# Fitting a helical minibinder to a GEgh 16 protein

A surface that mixes nonpolar side chains with polar groups and exposed backbone sets a binder two tasks: to cover the nonpolar patches, and to give partners to the polar groups that it takes away from water. The GEgh 16 protein from sordariomyceta presented such a surface, built from strands and loops, to a 65-residue minibinder with three helices.

Target sequence: MQFATSIFTVLAFATAVNAHGHLIKPLAIMHTGAPQGNPDIRIPAQGCGAGVTISGRAAATFKAGSSGTTTWSMTNGDGGGPLSVSFDTTGKGTSFKDVAKITKNLEGVNGGVSNEVPRGPHDIIFTVPKIKCTGCVMQVRQNIQGKDGFGSCVVVDIV

Starting binder: MEEAYRAYKRALLRLYRRLLRGEFTERDLYAWYEVASALLYMGRADEEVDRVIEESYERILREQA

Predicted complex (target, then binder):
């Protein structure tokens, strides 16, 4: 039995481009025209990073004060936790003052985890802040000591 | 490299067809993110790629909701 060589070649090459972690559910806003020219897009604590345009409809709806779930896709050992989940009720993606309490987080210190920690999807469970907003921005961010971390932004509603 | 770009674009279009046919799996989502990110990183002025990424993104969000 023979498998298509081109399929394996494409998959191997595609995995070599992504290096850390990102939000996969809700699916992160994509970084267009990344000025660094590499897949390791860092985001500041109070921002969504280069090439992110905050627009469009909410990717998810959370209930204020209830438990929320989001999914982080970890691509290598530097894509681990711990993560933060924060919200910007202005919708601008520049001031994430409403910080969620995380009840299930990624393992790791400064993003470093052992090879035994599975790559791919990890559910992050948090308590949704007691706020209400339409078109606010949720940031999920890997904190890195002494520099900007990695992360994703997504538009959400809190009802 | 032109060959790499064409391979990524071909992969994107295959994933888009699977999405339109209702055959898009969780594994396809991970592949889609990597492929779309690579194409946006390469930054070519390719209107078809940009349109397909945008349309795919919107459909994926609706299915996740």
């Amino acid at each position: 039995m023979q498998f298509a060589t081109s399929i394996f070649t494409v998959l191997a090459f595609a995995t070599a481009v992504n290096a850390h972690g990102h939000l996969i559910k809700p699916l992160a806003i994509m970084h267009t025209g990344a000025p660094q020219g590499n897949p390791d897009i860092r985001i500041p604590a109070q921002g969504c990073g280069a090439g992110v345009t905050i627009s469009g409809r909410a990717a998810a709806t959370f209930k204020a004060g209830s438990s929320g779930t989001t999914t982080w896709s970890m691509t290598n050992g530097d894509g681990g936790g711990p993560l933060s989940v924060s919200f910007d009720t202005t919708g601008k993606g520049t001031s994430f003052k409403d910080v969620a309490k995380i009840t299930k987080n990624l393992e790791g210190v400064n993003g470093g985890v052992s090879n035994e920690v599975p790559r791919g999807p990890h559910d992050i469970i948090f308590t949704v802040p007691k706020i209400k907003c339409t078109g606010c921005v949720m940031q999920v961010r890997q904190n890195i000591q002494g520099k900007d971390g990695f992360g994703s932004c997504v538009v959400v509603d809190i009802v | 490299m032109e060959e790499a770009y064409r391979a990524y674009k071909r992969a994107l279009l295959r994933l888009y067809r699977r999405l339109l046919r209702g055959e898009f799996t969780e594994r396809d989502l991970y592949a889609w993110y990597e492929v779309a990110s690579a194409l946006l990183y390469m930054g070519r002025a390719d209107e078809e790629v940009d349109r397909v990424i945008e349309e795919s993104y919107e459909r994926i969000l609706r299915e996740q909701a």

All structures and binding outcomes described here were computed, and none was measured.

In the starting model, binder helices 2 and 3 met the target around I24, L27 and M30, while helix 1 reached target F13 and A14. Each candidate was made from the working design, the best one found up to that point, and compared with it.

## 1. E34G

Swapping in E34G was predicted to leave an equally good binder. The glutamate, on helix 2, had rested against target A14 and N18, which glycine only grazed. Those contacts apparently contributed little, and the working design kept E34.

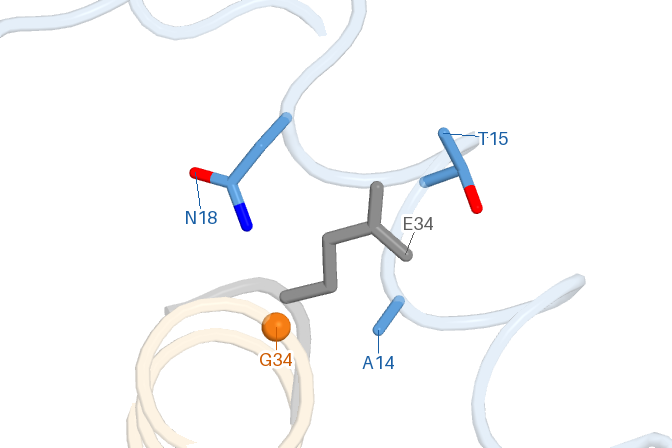
E34G is shown with target A14, T15 and N18; in all close-ups the old side chain is gray, the new one orange and the target's residues blue. These views use one predicted model apiece and draw its polar contacts as dashes; only those that persist from model to model count as bonds in the text.

## 2. A11L

The modeled complex suggested that A11L did not change binding. Alanine on helix 1 had no consistent partner, whereas the longer leucine reached target I7. This added nonpolar contact brought no evident benefit and was not adopted.

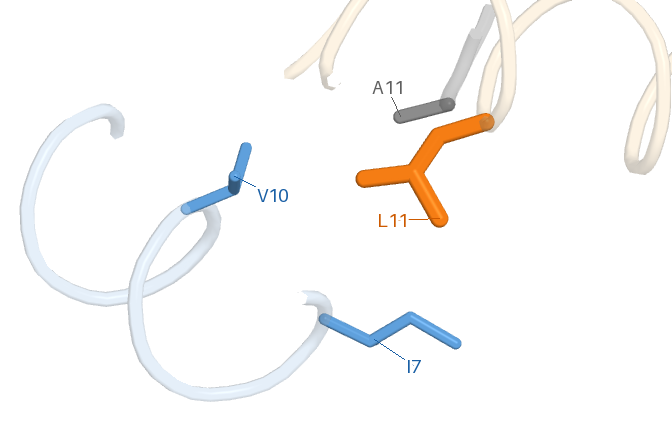
A11L is shown with target I7 and V10.

## 3. Y33L

Here Y33L sharply lowered predicted binding. The tyrosine on helix 2 had lain against target H22, I24, L27 and M30, and with leucine the binder could not be placed reliably. A smaller aliphatic group probably could not replace the broad ring and its hydroxyl. Y33 stayed.

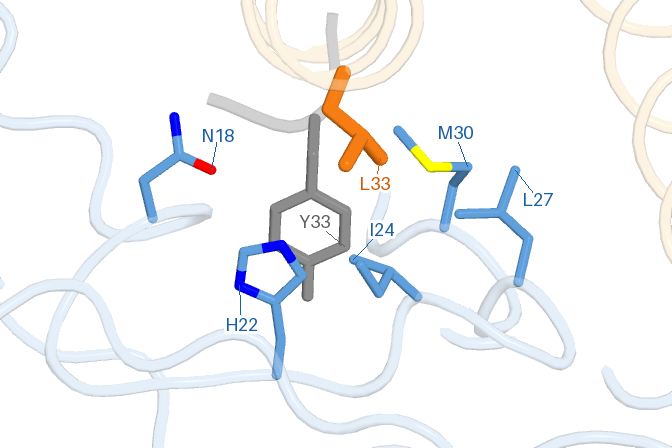
Y33L is shown with target N18, H22, I24, L27 and M30.

## 4. R14L

With R14L, the binder was expected to be about as strong as before. The helix 1 arginine had made no lasting contact, and leucine merely brushed target I7. Removing a charge so peripheral to the interface seemed to matter little, and R14 was retained.

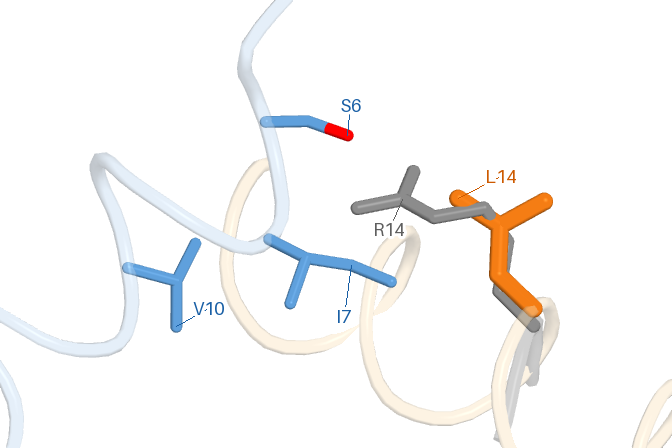
R14L is shown with target S6, I7 and V10.

## 5. L61V

The model indicated that L61V tightened binding. Leucine on helix 3 had touched target L27 and A59; valine kept only A59, and the binder shifted on the target. The shorter side chain may have allowed a better seating, although the contacts alone did not explain the gain. This candidate became the working design.

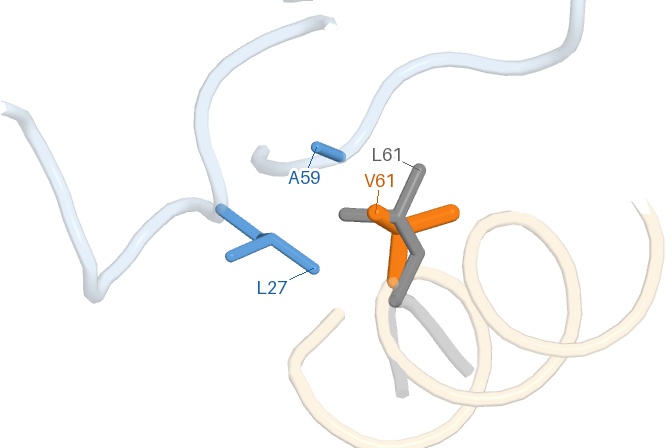
L61V is shown with target L27 and A59.

## 6. Y57F + V61A

Together, Y57F + V61A lowered computed binding greatly. On helix 3, phenylalanine preserved the tyrosine's contacts with target L27, A28 and I29 and added M30, but lacked the hydroxyl that had hydrogen-bonded to the L27 backbone. Alanine gave up target A59 and scarcely reached L27.

The binder also moved: its M1, Y8 and Y33 gained contacts, while its L29 lost target L27. The missing hydrogen bond, the smaller residue at 61, or both could have been responsible. Neither substitution was kept.

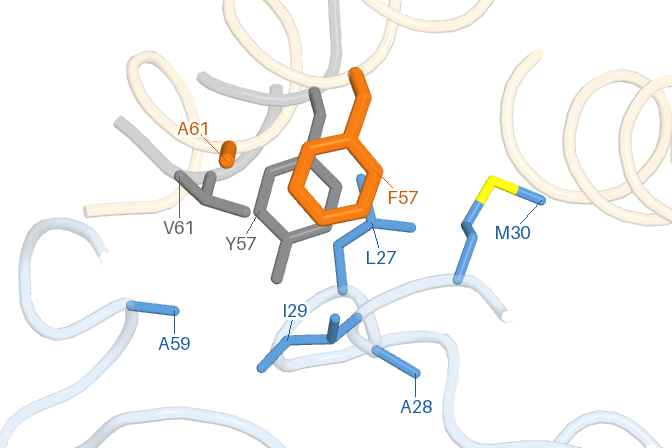
Y57F + V61A is shown with target L27, A28, I29, M30 and A59.

## 7. Q64N

Introducing Q64N left predicted affinity about the same. Glutamine, near the end of helix 3, had hydrogen-bonded to the backbone of target I24 and L27 and leaned on K25. Asparagine, one methylene shorter, only skimmed target A59. The binder shifted so that its E26 and L29 met target K25, perhaps compensating for the loss. Q64 remained.

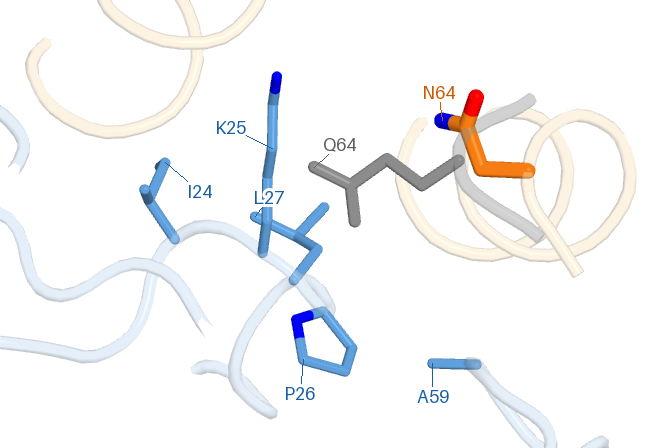
Q64N is shown with target I24, K25, P26, L27 and A59.

## 8. L29F

Modeling suggested that L29F loosened binding severely. Leucine on helix 2 had fitted against target I24 and L27, but phenylalanine yielded no dependable arrangement of the complex. Both residues are hydrophobic, so the rigid ring's size or shape was the likely difficulty. The working design kept L29.

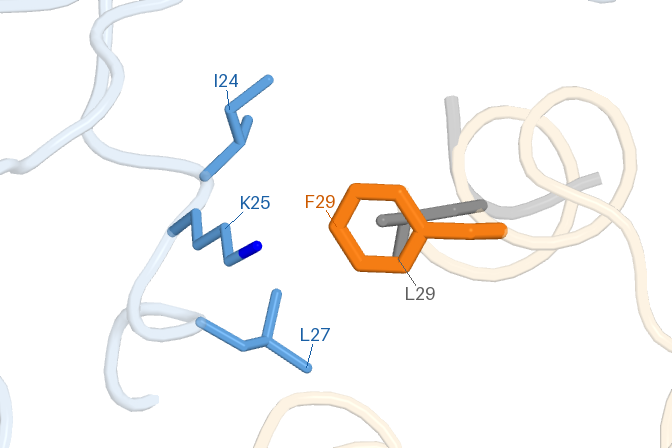
L29F is shown with target I24, K25 and L27.

## 9. E26V

E26V caused a large fall in predicted binding. In the working design, this helix 2 glutamate formed a salt bridge with target K25; with valine, the model found no convincing placement. Valine cannot pair with lysine and is less suited to a helix, and either might have mattered. E26 was retained.

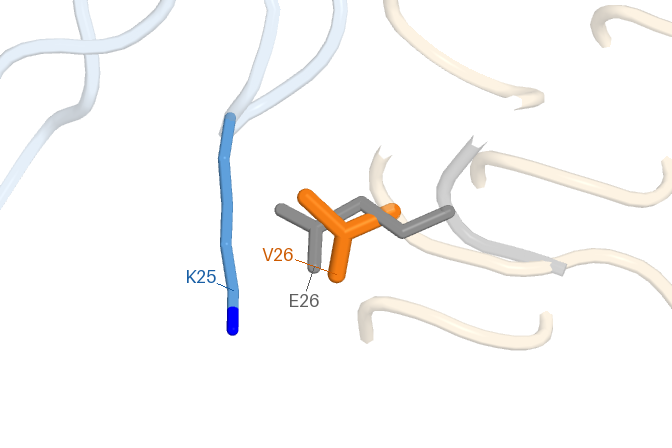
E26V is shown with target K25.

## 10. M1T + A4D

Swapping in M1T + A4D was expected to give a comparable binder. Neither residue at the binder's first position engaged the target consistently, and aspartate on helix 1 just reached target T9, where alanine had no regular partner. Elsewhere, binder Y33 and Y41 gained contacts with target N18 and V17, respectively, and binder S37 hydrogen-bonded to N18. These brought no net advantage, and the pair was set aside.

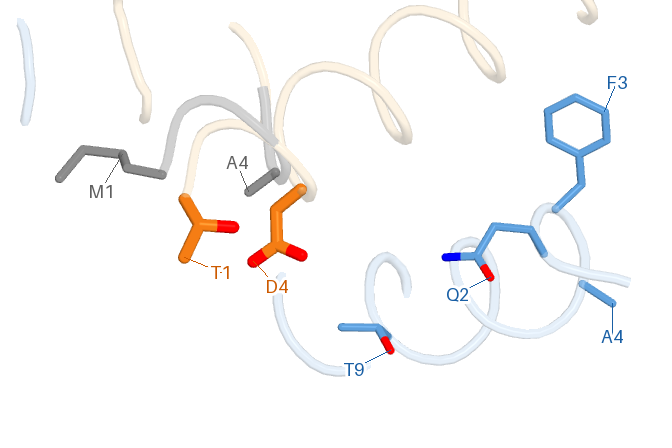
M1T + A4D is shown with target Q2, F3, A4 and T9.

## 11. Y41S + Y57R

The modeled complex suggested that Y41S + Y57R tightened binding. On helix 2, Y41 had only glanced against target A34 and Q36, whereas serine sat against P39. On helix 3, arginine maintained the contacts with target L27, A28 and I29 and hydrogen-bonded to the backbone of both L27 and A28, where tyrosine had bonded to L27 alone.

Arginine combines an aliphatic stem with several hydrogen-bond donors, which plausibly suited this loop. Neither substitution was tested alone, however, so the credit belonged to the pair. Both entered the working design.

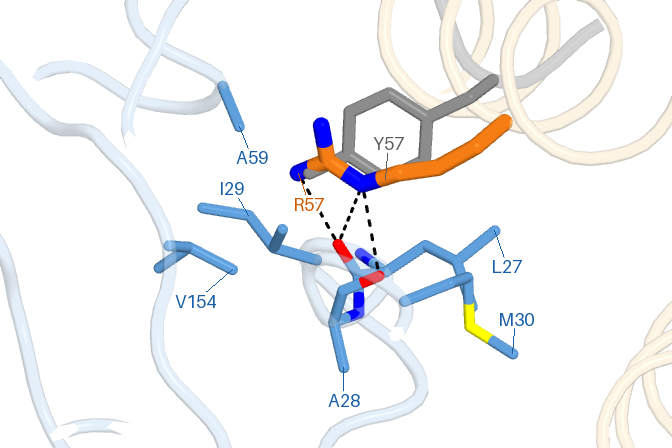
Y57R is shown with target L27, A28, I29, M30, A59 and V154.

## 12. Q64Y

Here Q64Y lowered predicted binding. Tyrosine found no stable partner, giving up the glutamine's hydrogen bonds to the target I24 and L27 backbone and its contact with K25. A salt bridge between binder E26 and target K25, absent from the current working design, did not make up the difference. Since asparagine had lost the same hydrogen bonds without penalty in an earlier design, the ring's bulk may also have counted. Q64 stayed.

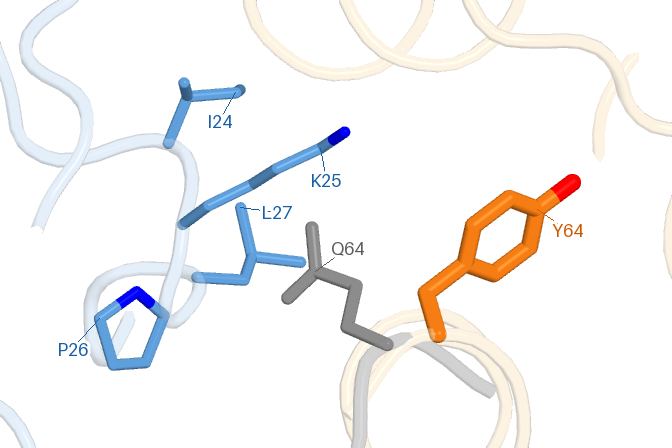
Q64Y is shown with target I24, K25, P26 and L27.

## 13. Y30V

Swapping in Y30V produced a binder predicted to be stronger. Tyrosine on helix 2 had spanned target I24 and P121. Valine touched only P121, and binder E26 now reached that proline too. A compact nonpolar group may have let this part of the helix settle more snugly. V30 was carried forward in the new working design.

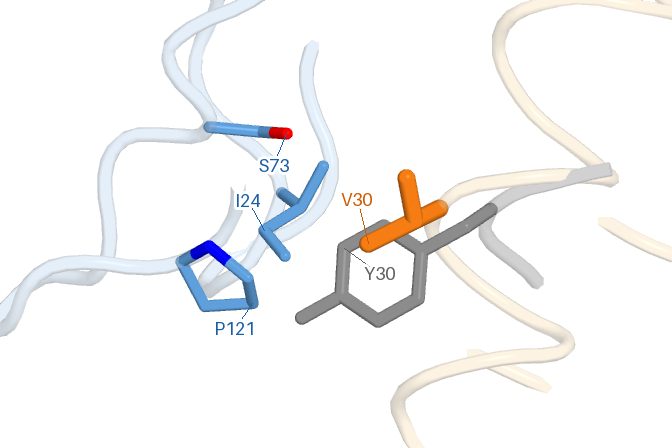
Y30V is shown with target I24, S73 and P121.

## 14. Y33W + E34I

According to the model, Y33W + E34I loosened binding greatly. By this stage, binder Y33 lay against target H22, M30 and P39 and hydrogen-bonded to H31. Tryptophan retained H22 and M30 and added L27 and A28, but exchanged the H31 bond for one to the P39 backbone. Isoleucine rested on target P39, where glutamate had only lightly touched P39 and T75.

The larger ring and lost H31 bond were plausible causes, but a contribution from E34I could not be excluded. The pair was discarded.

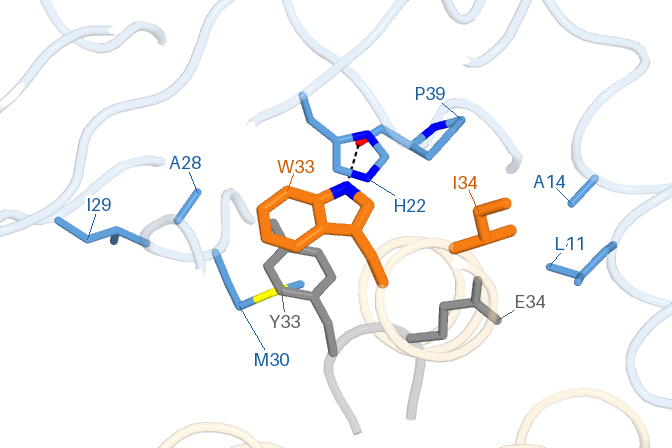
Y33W + E34I is shown with target L11, A14, H22, A28, I29, M30 and P39.

## 15. L40K

L40K reduced computed binding by a wide margin. Leucine on helix 2 had contacted target T32; lysine lay against target M30 instead, and binder L29 lost its hold on target L27. Placing a charge beside a nonpolar methionine may have been costly and unsettled the packing farther along the helix. L40 was kept.

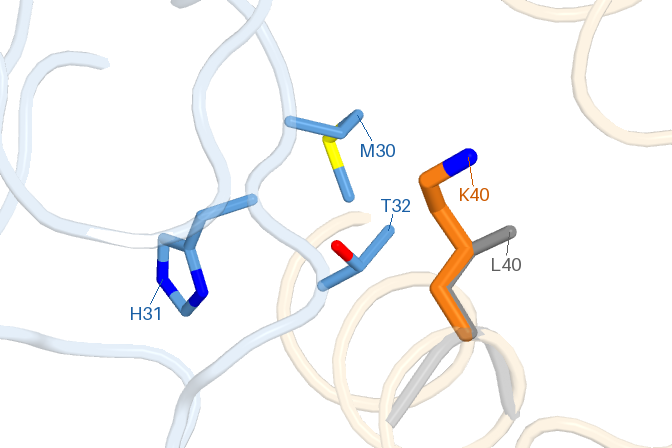
L40K is shown with target M30, H31 and T32, with the old binder superimposed on the new pose.

## 16. L29M

With L29M, the binder was predicted to be weaker. Methionine reached the same target residues as leucine, I24 and L27, so the contacts did not explain the decline. Together with the larger loss from phenylalanine, it suggested that leucine's branched shape fitted better than either a flexible chain or a ring. L29 remained.

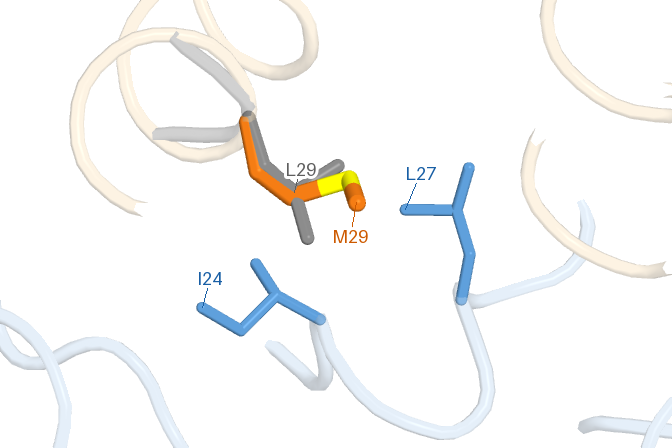
L29M is shown with target I24 and L27, with the old binder overlaid on the new pose.

## 17. Y33Q

The calculation suggested that Y33Q loosened binding drastically. Tyrosine had supplied contacts with target H22, M30 and P39 and the hydrogen bond to H31; with glutamine, no trustworthy complex emerged. Glutamine can form hydrogen bonds but has no aromatic face, and this position probably needed more than polarity. The working design was unchanged.

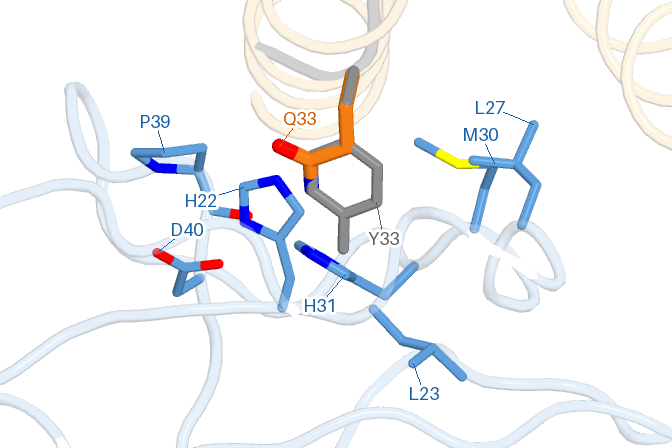
Y33Q is shown with target H22, L23, L27, M30, H31, P39 and D40, with the variant superimposed on the earlier design's pose.

## What the predictions favored at this site

The best design was candidate 13, carrying Y30V + Y41S + Y57R + L61V. It was predicted to bind far better than the starting binder, and its interface was modeled with confidence.

Final binder: MEEAYRAYKRALLRLYRRLLRGEFTERDLVAWYEVASALLSMGRADEEVDRVIEESRERIVREQA

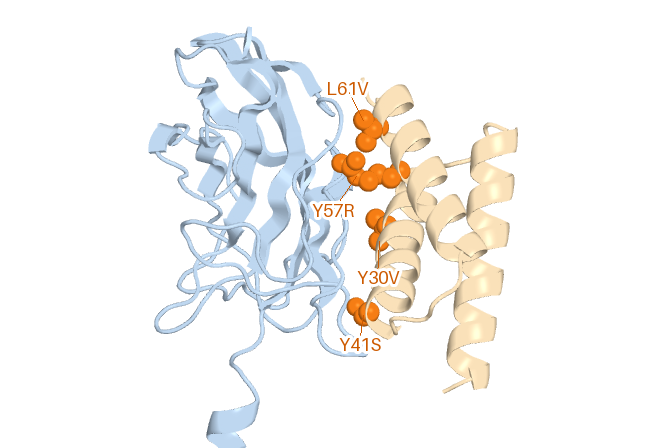
The whole final complex is shown with the target pale blue, the binder pale orange and the side chains that differ from the start as orange spheres.

The predictions favored a closely fitted nonpolar center. Binder L29, W32 and I60 gathered around target L27, with L29 also covering I24 and W32 covering M30; W32 and I60 were never varied. Position 33 favored tyrosine, which offered both a ring and a hydrogen bond to target H31. Flanking positions favored leucine at 40, against target T32, and compact valines at 30 and 61, against target P121 and A59.

Hydrogen-bonding side chains met the target's backbone: binder R57 at L27 and A28, Q64 at I24 and L27, and S37 at P39. Arginine at 57 was supported only together with serine at 41, and position 64 tolerated asparagine. Glutamate was preferred to valine at binder position 26, although its final partner was target P121 rather than K25.

The predictions argued against replacing binder Y33 or L29, introducing lysine at 40 or tyrosine at 64, and combining phenylalanine at 57 with alanine at 61. Added hydrophobicity on helix 1 offered no advantage. They favored side chains shaped to the surface around target L27, with hydrogen-bond partners for the neighboring backbone.